# Side-chain changes at an antibody interface with gacHH

The target is the Rho GTPase-activating protein gacHH of Dictyostelium discoideum, possibly a single domain of it.

Target sequence: SNKESLPFRRDVIEKVINHLRENSLDTEGIFRLSGNMESVRGIVKSFAHGEPNLSFEVHNISNALKHYLRSLDPPLIPYEFFLMLLDARKNEDAETIRNIFWKIPSDNRVVLTLLVDLMVKISENSNVNKMNSKNLSIVFGPTILKPRTPTLDRMALMTETQLQCGIIQTFIEDFHYIF

Starting antibody Fv: VH: EVQLVESGGDLVQPGGSLRLSCAASGFTFSHYWMHWVRQAPGKGLEWVSFIGDDSLVIQYADSVKDRFTISRDNAKKSLYLQMTSLRAEDTAVYYCAKEYNDAFDIWGQGTLVTVSS VL: EIVMTQSPATLSVSPGERATLSCRASQSVRSDLHWYQQKPGQAPRRLIYIASTRATGIPARFSGSGSGTEFTLTISSLQSEDFAIYYCQQMLDFPPTFGGGTKVEIK

Computed backbone of the complex, before any changes:
């Protein structure tokens, strides 16, 4: 089959996040504005090979991270946590969300913590970069939290997407409680 | 110059279908989140639907969510609204709107949809 | 969903006078509040965004203030071209919602 799943490389993701922390907090529309897609595809390939090439304009790097995370199989938040997190969000239960987070495998937890910390720092500077927690949750909700079997039901997909975004928004807004 | 131009508004009978289009020019369409907003004759503004830049996040007003489908084609710089099971209360001018800073900074001129027997 | 309530529904003001339009949110929208002007037969035009920032090309007589649940749009010296309907709008949370509008009439 013609699939685009990519391997999880913790060391690569850490380098990319650290680069963005140093270079993106003042960048308008970071993670929301598109990059040059030919460049982005090349950068994603460098991530998959374990040798990230960060010598590009910052929008290309942020888009590459987004596309890389979207292409992971299993996703950054493993499939078995999907329904539990959605249910906890539906019930507005931040304590249960925290308990589920701490059951996630340790390599995934480290990367997720770094990623959400970056999102917190971006949102704290949203007067400059124009990316608040709601905007970031729209970008990252379906990117890092995915079902094992995608639904074909349009209404169920819409409800799931709302909850996926809500979970990421909870991570950002309650960062110090959950992480 | 930055423009959004809607088309496809028409007179249709209740239960009918209609597809609206919005052509964008003067900005990088693929960078921006897009909306449809409608206004019934003599009434206020009502948000209809949202689509993110890569079509992963889509939202609808409760009044339309089982009948309308938003989509976009970034290569053609176009936004669409497929409407089905149209009702008299869907009669409105439909605006295509570009989002920036949680506001609608660019609006099209609108296209009129009339649902009447 | 967050309900936006505008008052008054209609405001009659003489040219040169000050007009004050109110917008109240059913829950805090922080500063995520935007104002639009709509003239007959035209699309809305963004006036003010993020509570108080004037959009490019909007005359200085327009100003916005407020945060949380209470917001005002002020036209400091009303001109004849300011006859229009004015809407407030939030997008802190989905769905984005508009107020019912305030029609400003030149007395």
């Amino acid at each position: 089959s013609n699939k685009e799943s990519l391997p999880f490389r913790r060391d690569v993701i850490e380098k990319v996040i650290n680069h963005l922390r140093e270079n993106s907090l003042d960048t308008e529309g970071i993670f929301r504005l598109s990059g040059n897609m030919e460049s982005v595809r090349g950068i994603v390939k460098s991530f998959a090979h374990g040798e990230p090439n960060l010598s590009f304009e910052v929008h290309n790097i942020s888009n590459a991270l987004k596309h890389y995370l979207r292409s992971l199989d299993p996703p950054l938040i493993p499939y078995e946590f999907f329904l539990m997190l959605l249910d906890a969000r539906k019930n507005e239960d931040a304590e249960t969300i925290r308990n589920i987070f701490w059951k996630i495998p340790s390599d995934n937890r480290v990367v997720l913590t770094l990623l959400v910390d970056l999102m917190v720092k971006i949102s704290e500077n949203s007067n400059v970069n124009k990316m608040n927690s709601k905007n970031l949750s729209i970008v990252f909700g379906p990117t890092i939290l995915k079902p094992r079997t995608p639904t074909l039901d349009r209404m169920a997909l819409m409800t799931e997407t709302q909850l996926q975004c809500g979970i990421i928004q909870t991570f950002i807004e309650d960062f110090h409680y959950i992480f | 110059e930055v423009q959004l131009v809607e088309s496809g508004g028409d007179l249709v009978q209740p239960g009918g279908s209609l597809r609206l289009s919005c052509a964008a020019s003067g900005f990088t369409f693929s960078h921006y989140w897009m909306h449809w907003v409608r206004q019934a004759p003599g009434k206020g503004l009502e948000w209809v639907s949202f689509i993110g830049d890569d079509s992963l996040v889509i939202q609808y007003a409760d009044s339309v969510k089982d009948r309308f489908t938003i989509s976009r084609d970034n290569a053609k710089k176009s936004l669409y609204l497929q409407m089905t099971s149209l009702r008299a209360e869907d009669t409105a001018v439909y605006y295509c709107a570009k989002e920036y800073n949680d506001a609608f900074d660019i609006w099209g001129q609108g296209t009129l949809v009339t649902v009447s027997s | 969903e967050i309900v936006m309530t505008q008052s008054p529904a209609t405001l009659s003001v003489s040219p040169g006078e000050r007009a004050t339009l109110s917008c109240r949110a059913s829950q805090s929208v922080r500063s995520d509040l935007h104002w639009y002007q709509q003239k007959p037969g035209q699309a809305p035009r963004r006036l003010i965004y993020i509570a108080s920032t004037r959009a490019t090309g909007i005359p200085a007589r327009f100003s916005g203030s407020g945060s949380g649940t209470e917001f005002t749009l002020t036209i400091s010296s009303l001109q004849s071209e300011d006859f229009a309907i004015y809407y407030c709008q939030q997008m802190l949370d989905f769905p984005p919602t508009f107020g019912g509008g305030t029609k400003v009439e030149i007395k």

Heavy- and light-chain residues are marked HC and LC and numbered sequentially along each chain; unprefixed residues belong to the target. All structures and binding effects are predictions from assessing modelled interfaces, not measurements.

The site combines a nonpolar patch around helical I138 and loop residue P142 with charged residues, including E28, R32, R70 and K134. Initially, HC W33, HC F50, HC V57 and LC F94 gather around I138, while acidic HC side chains pair with the basic residues. Each mutant is built on, and compared with, the best design so far, called the reference.

## 1. HC L56M/Q59E

HC L56M/Q59E scores far below the starting reference. In CDR-H2, HC L56 originally rests against R70 and P142, and HC Q59 hydrogen-bonds to Q162. The mutant cannot be placed reliably on the target. A more flexible methionine or the replacement of a neutral amide by a charge could be responsible.

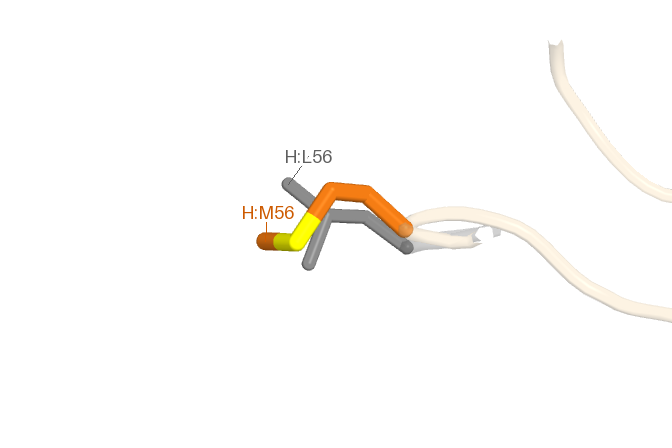
HC L56M, with the old binder overlaid on the new pose, shows the old side chain in gray and the new in orange, with no target residue (otherwise blue) near enough to draw. The close-ups each come from a single predicted structure, whose polar contacts are dashed; a bond that most other predictions lack is treated as absent in the text.

## 2. HC D54Q and LC M91Y

Combining HC D54Q with LC M91Y brings a large predicted loss. The reference has a salt bridge from HC D54 to R70 and a backbone hydrogen bond between LC M91, in CDR-L3, and K134. No dependable pose emerges for the mutant. Glutamine cannot preserve the charge pair, although the rigid tyrosine may also contribute.

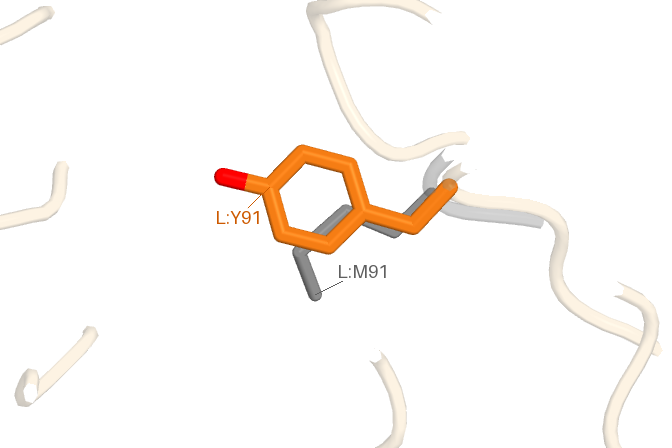
LC M91Y is shown with the old binder overlaid on the new pose and no target residue within drawing range.

## 3. HC V57H and LC M91W

The mutant carrying HC V57H and LC M91W scores far below the reference. HC V57 normally nestles among I138, P142, T161 and C165, where a larger, more polar histidine may fit poorly. The new binding geometry is uncertain, however, and neither change can be blamed alone.

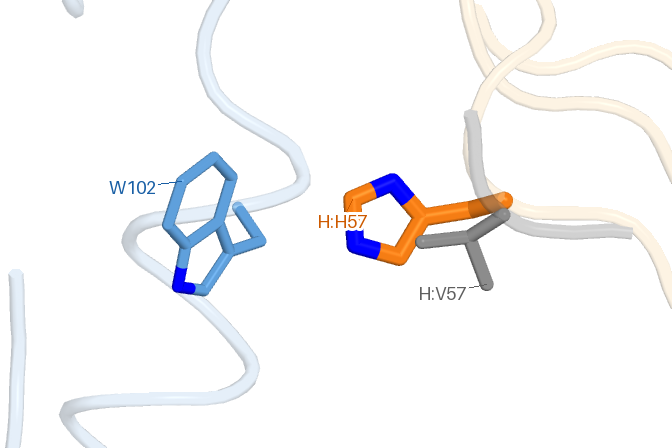
HC V57H appears with target W102, the old binder superimposed on the new pose.

## 4. HC H31V/F50V

HC H31V/F50V produces a large predicted loss. Beforehand, HC H31 in CDR-H1 lies against L33 and S34, and HC F50 meets I138. The short valines may fail to reach these surfaces, though the mutant's placement is too uncertain to confirm this.

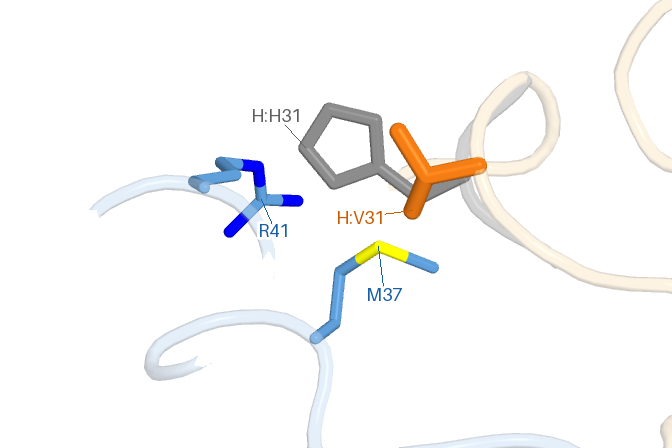
HC H31V appears with target M37 and R41, the old binder superimposed on the new pose.

## 5. LC M91W/F94W

LC M91W/F94W scores above the reference, and both CDR-L3 changes are carried forward. LC W91 keeps the backbone hydrogen bond to K134 and adds packing against K134 and I138, while LC W94 retains the contact with I138. The broad indole rings plausibly cover the isoleucine and the aliphatic stem of the lysine more fully. The credit belongs to the pair.

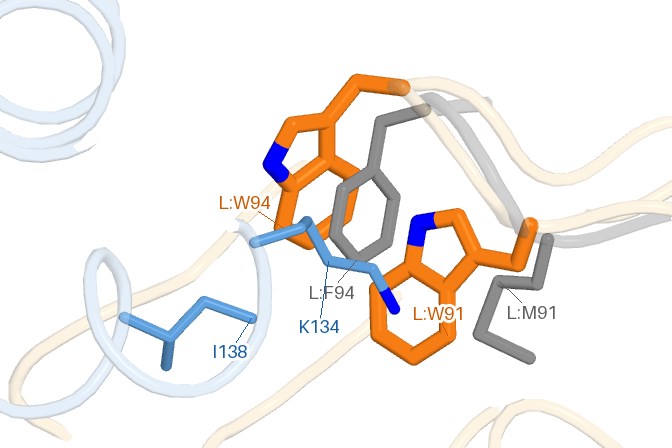
LC M91W/F94W is shown with target K134 and I138.

## 6. LC D32N/W94F

A large predicted loss follows LC D32N/W94F. In the reference, LC D32 of CDR-L1 only grazes N132, whereas LC W94 sits against I138. The mutant has no well-defined pose. Shrinking the ring may undermine the aromatic cluster, but removing the negative charge could matter too.

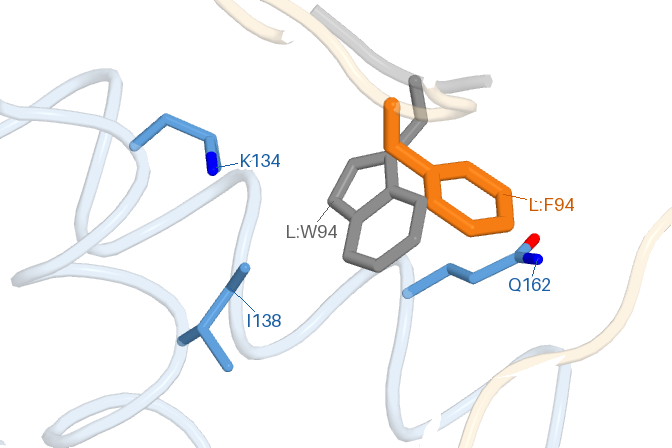
LC W94F is shown with target K134, I138 and Q162.

## 7. HC F50L and LC W94F

HC F50L together with LC W94F scores far below the reference. Both original side chains contact I138, and both replacements are smaller. Thinner coverage of that residue is a reasonable explanation, although the mutant yields no trustworthy arrangement to inspect.

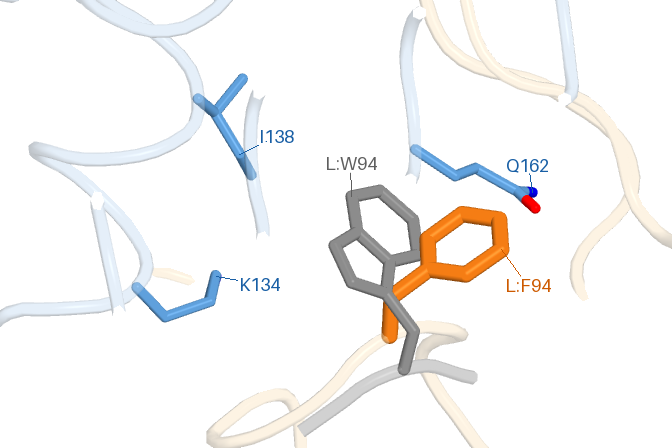
This mutant's LC W94F change appears beside target K134, I138 and Q162.

## 8. HC F50Y/G52T

HC F50Y/G52T probably scores below the reference and is set aside. HC Y50 only brushes I138, where phenylalanine packs, and HC T52 makes a marginal contact with it that glycine lacks. HC V57 also loses C165. New hydrogen bonds from HC S30 and HC D53 to S34, and packing of HC Y60 against R154, apparently do not offset the looser nonpolar centre.

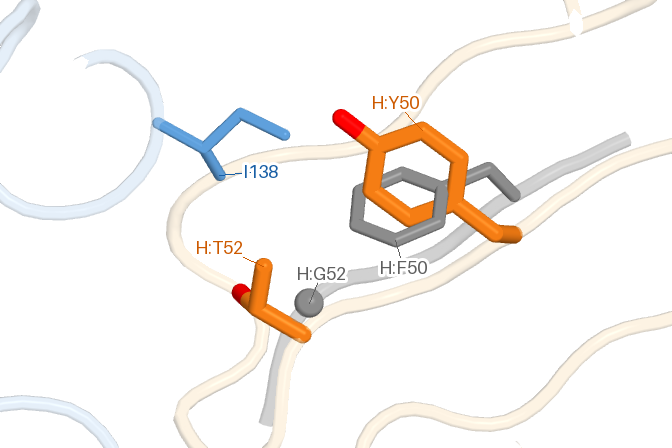
HC F50Y/G52T is shown with target I138.

## 9. HC L56K and LC W94F

Pairing HC L56K with LC W94F gives a large predicted loss. The original residues contact R70 and I138 respectively, and the mutant's pose is unresolved. Lysine may be repelled by R70. However, every mutant so far that combines LC W91 with LC F94 fares badly, so the two tryptophans may be needed together.

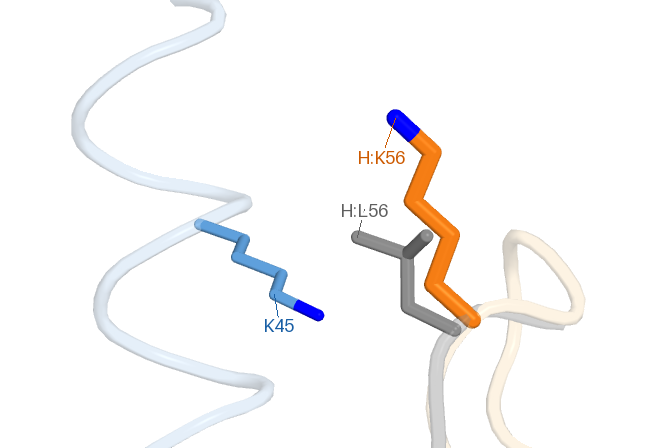
HC L56K appears with target K45, the old binder overlaid on the new pose.

## 10. HC G52S/E99D

HC G52S/E99D yields a predicted gain and becomes the reference. HC S52 lightly touches I138. In CDR-H3, HC D99 preserves the salt bridge to R32, and HC D102 now forms one with it too. The shorter acid may let both carboxylates share the arginine, although its effect cannot be separated from the serine's.

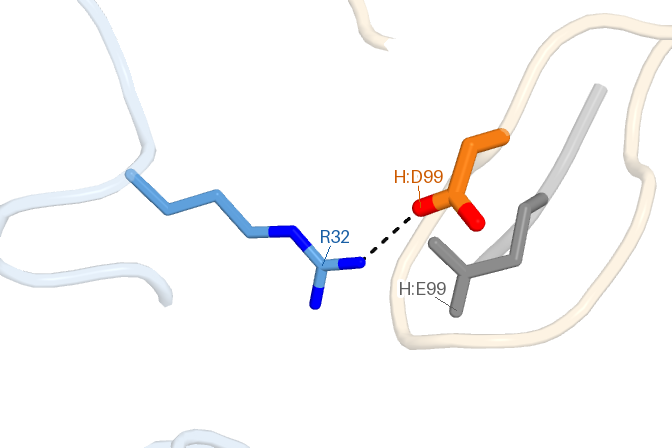
HC E99D is shown with target R32.

## 11. LC I50M

LC I50M scores about level with the reference and is not retained. At this CDR-L2 position, methionine lies against K130 just as isoleucine does, suggesting that the two similarly sized nonpolar residues serve equally. Shifts elsewhere may cancel out: HC D53 gains a salt bridge to K66, for example, while HC D102 loses its hydrogen bond to N135.

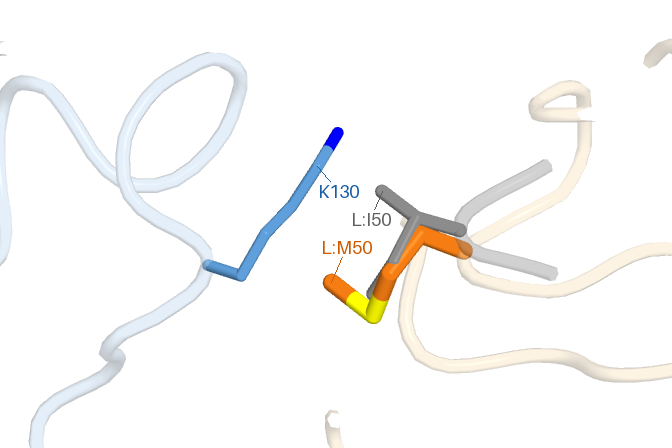
LC I50M is shown with target K130.

## 12. LC D93Q

With LC D93Q, predicted binding is essentially unchanged, and the reference stands. Neither side chain makes a consistent target contact in this comparison, which may explain why removing this CDR-L3 charge matters so little.

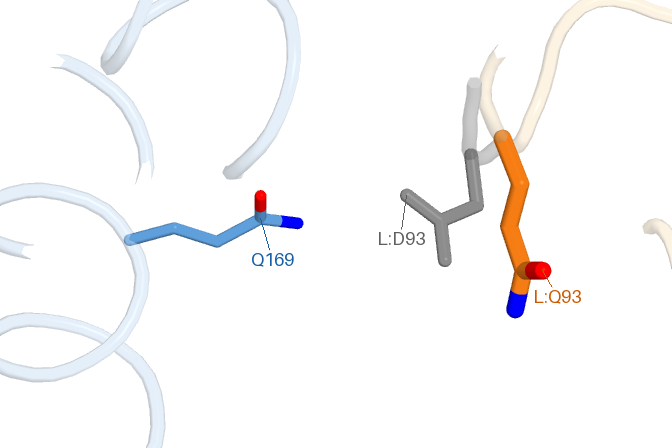
LC D93Q is shown with target Q169.

## 13. LC I50W

LC I50W scores above the reference and is kept. Tryptophan retains the K130 contact and extends onto the helical residues S126 and N127. Elsewhere, HC N101 gains packing against E28, and LC W94 against K134. This single change accounts for the predicted gain, and the neutral result with methionine suggests that a broad, flat ring matters more than nonpolar character alone.

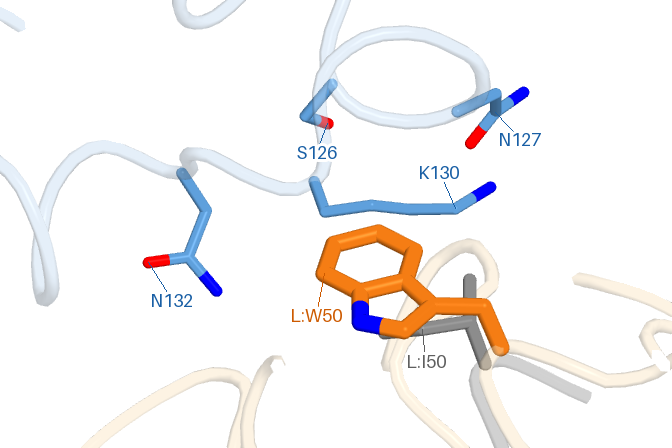
LC I50W is shown with target S126, N127, K130 and N132.

## 14. HC L56W and LC L92Q

HC L56W with LC L92Q brings no clear predicted gain or loss, so neither is adopted. HC W56 keeps P142 but gives up R70, while LC Q92 skims N132 and K134 as leucine does. The hydrogen bond from HC Q59 to Q162 disappears, along with some packing elsewhere, and LC D93 approaches the like-charged E173. The contacts do not explain why these apparent costs are tolerated.

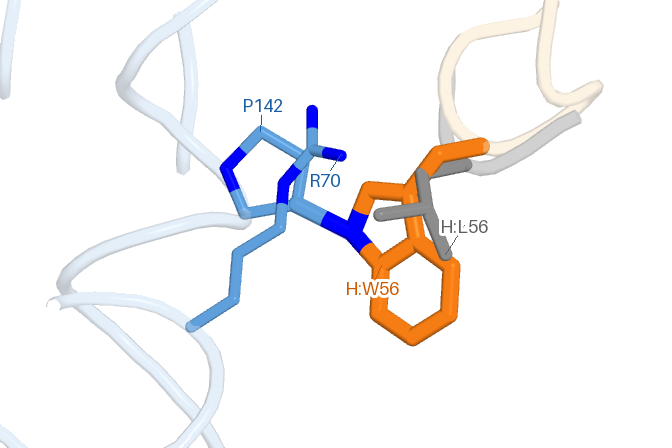
HC L56W is shown with target R70 and P142.

## The resulting design and the target's preferences

Mutant 13 is the overall best. It carries HC G52S/E99D and LC I50W/M91W/F94W, scores far above the start, and has a confidently modelled interface.

Final sequence: VH: EVQLVESGGDLVQPGGSLRLSCAASGFTFSHYWMHWVRQAPGKGLEWVSFISDDSLVIQYADSVKDRFTISRDNAKKSLYLQMTSLRAEDTAVYYCAKDYNDAFDIWGQGTLVTVSS VL: EIVMTQSPATLSVSPGERATLSCRASQSVRSDLHWYQQKPGQAPRRLIYWASTRATGIPARFSGSGSGTEFTLTISSLQSEDFAIYYCQQWLDWPPTFGGGTKVEIK

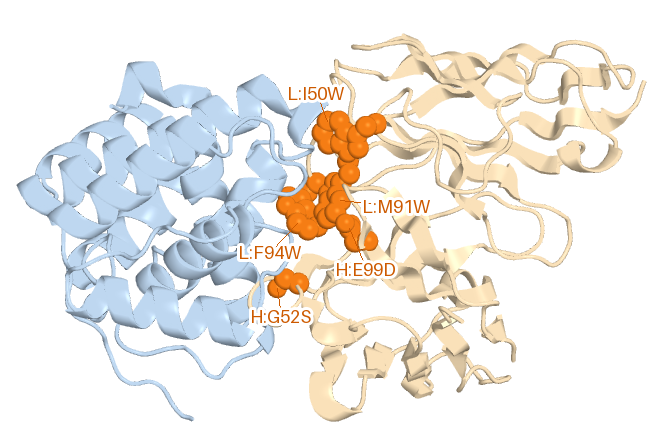
The whole final complex shows the target in pale blue and the binder in pale orange, with side chains that differ from the start as orange spheres.

The predictions favor aromatic coverage of I138 by HC W33, HC F50, LC W91 and LC W94, with the LC pair also covering K134 and compact HC V57 alongside. A further tryptophan at LC 50 suits the surface formed by S126, N127 and K130. Around this packing, the favored design places acids against basic residues: HC D54 at R70, HC D99 at R32, and HC D102 at both R32 and K134. It also keeps a small serine at HC 52, a nonpolar residue at HC 56, and hydrogen bonds from HC Q59 to Q162 and from HC Y100 and HC N101 to E28.

The predictions argue against shrinking the aromatics around I138, placing a bulky polar residue at HC 57, neutralizing HC D54 or adding positive charge beside R70. These cautions all come from paired changes, so each remains an inference about the individual position.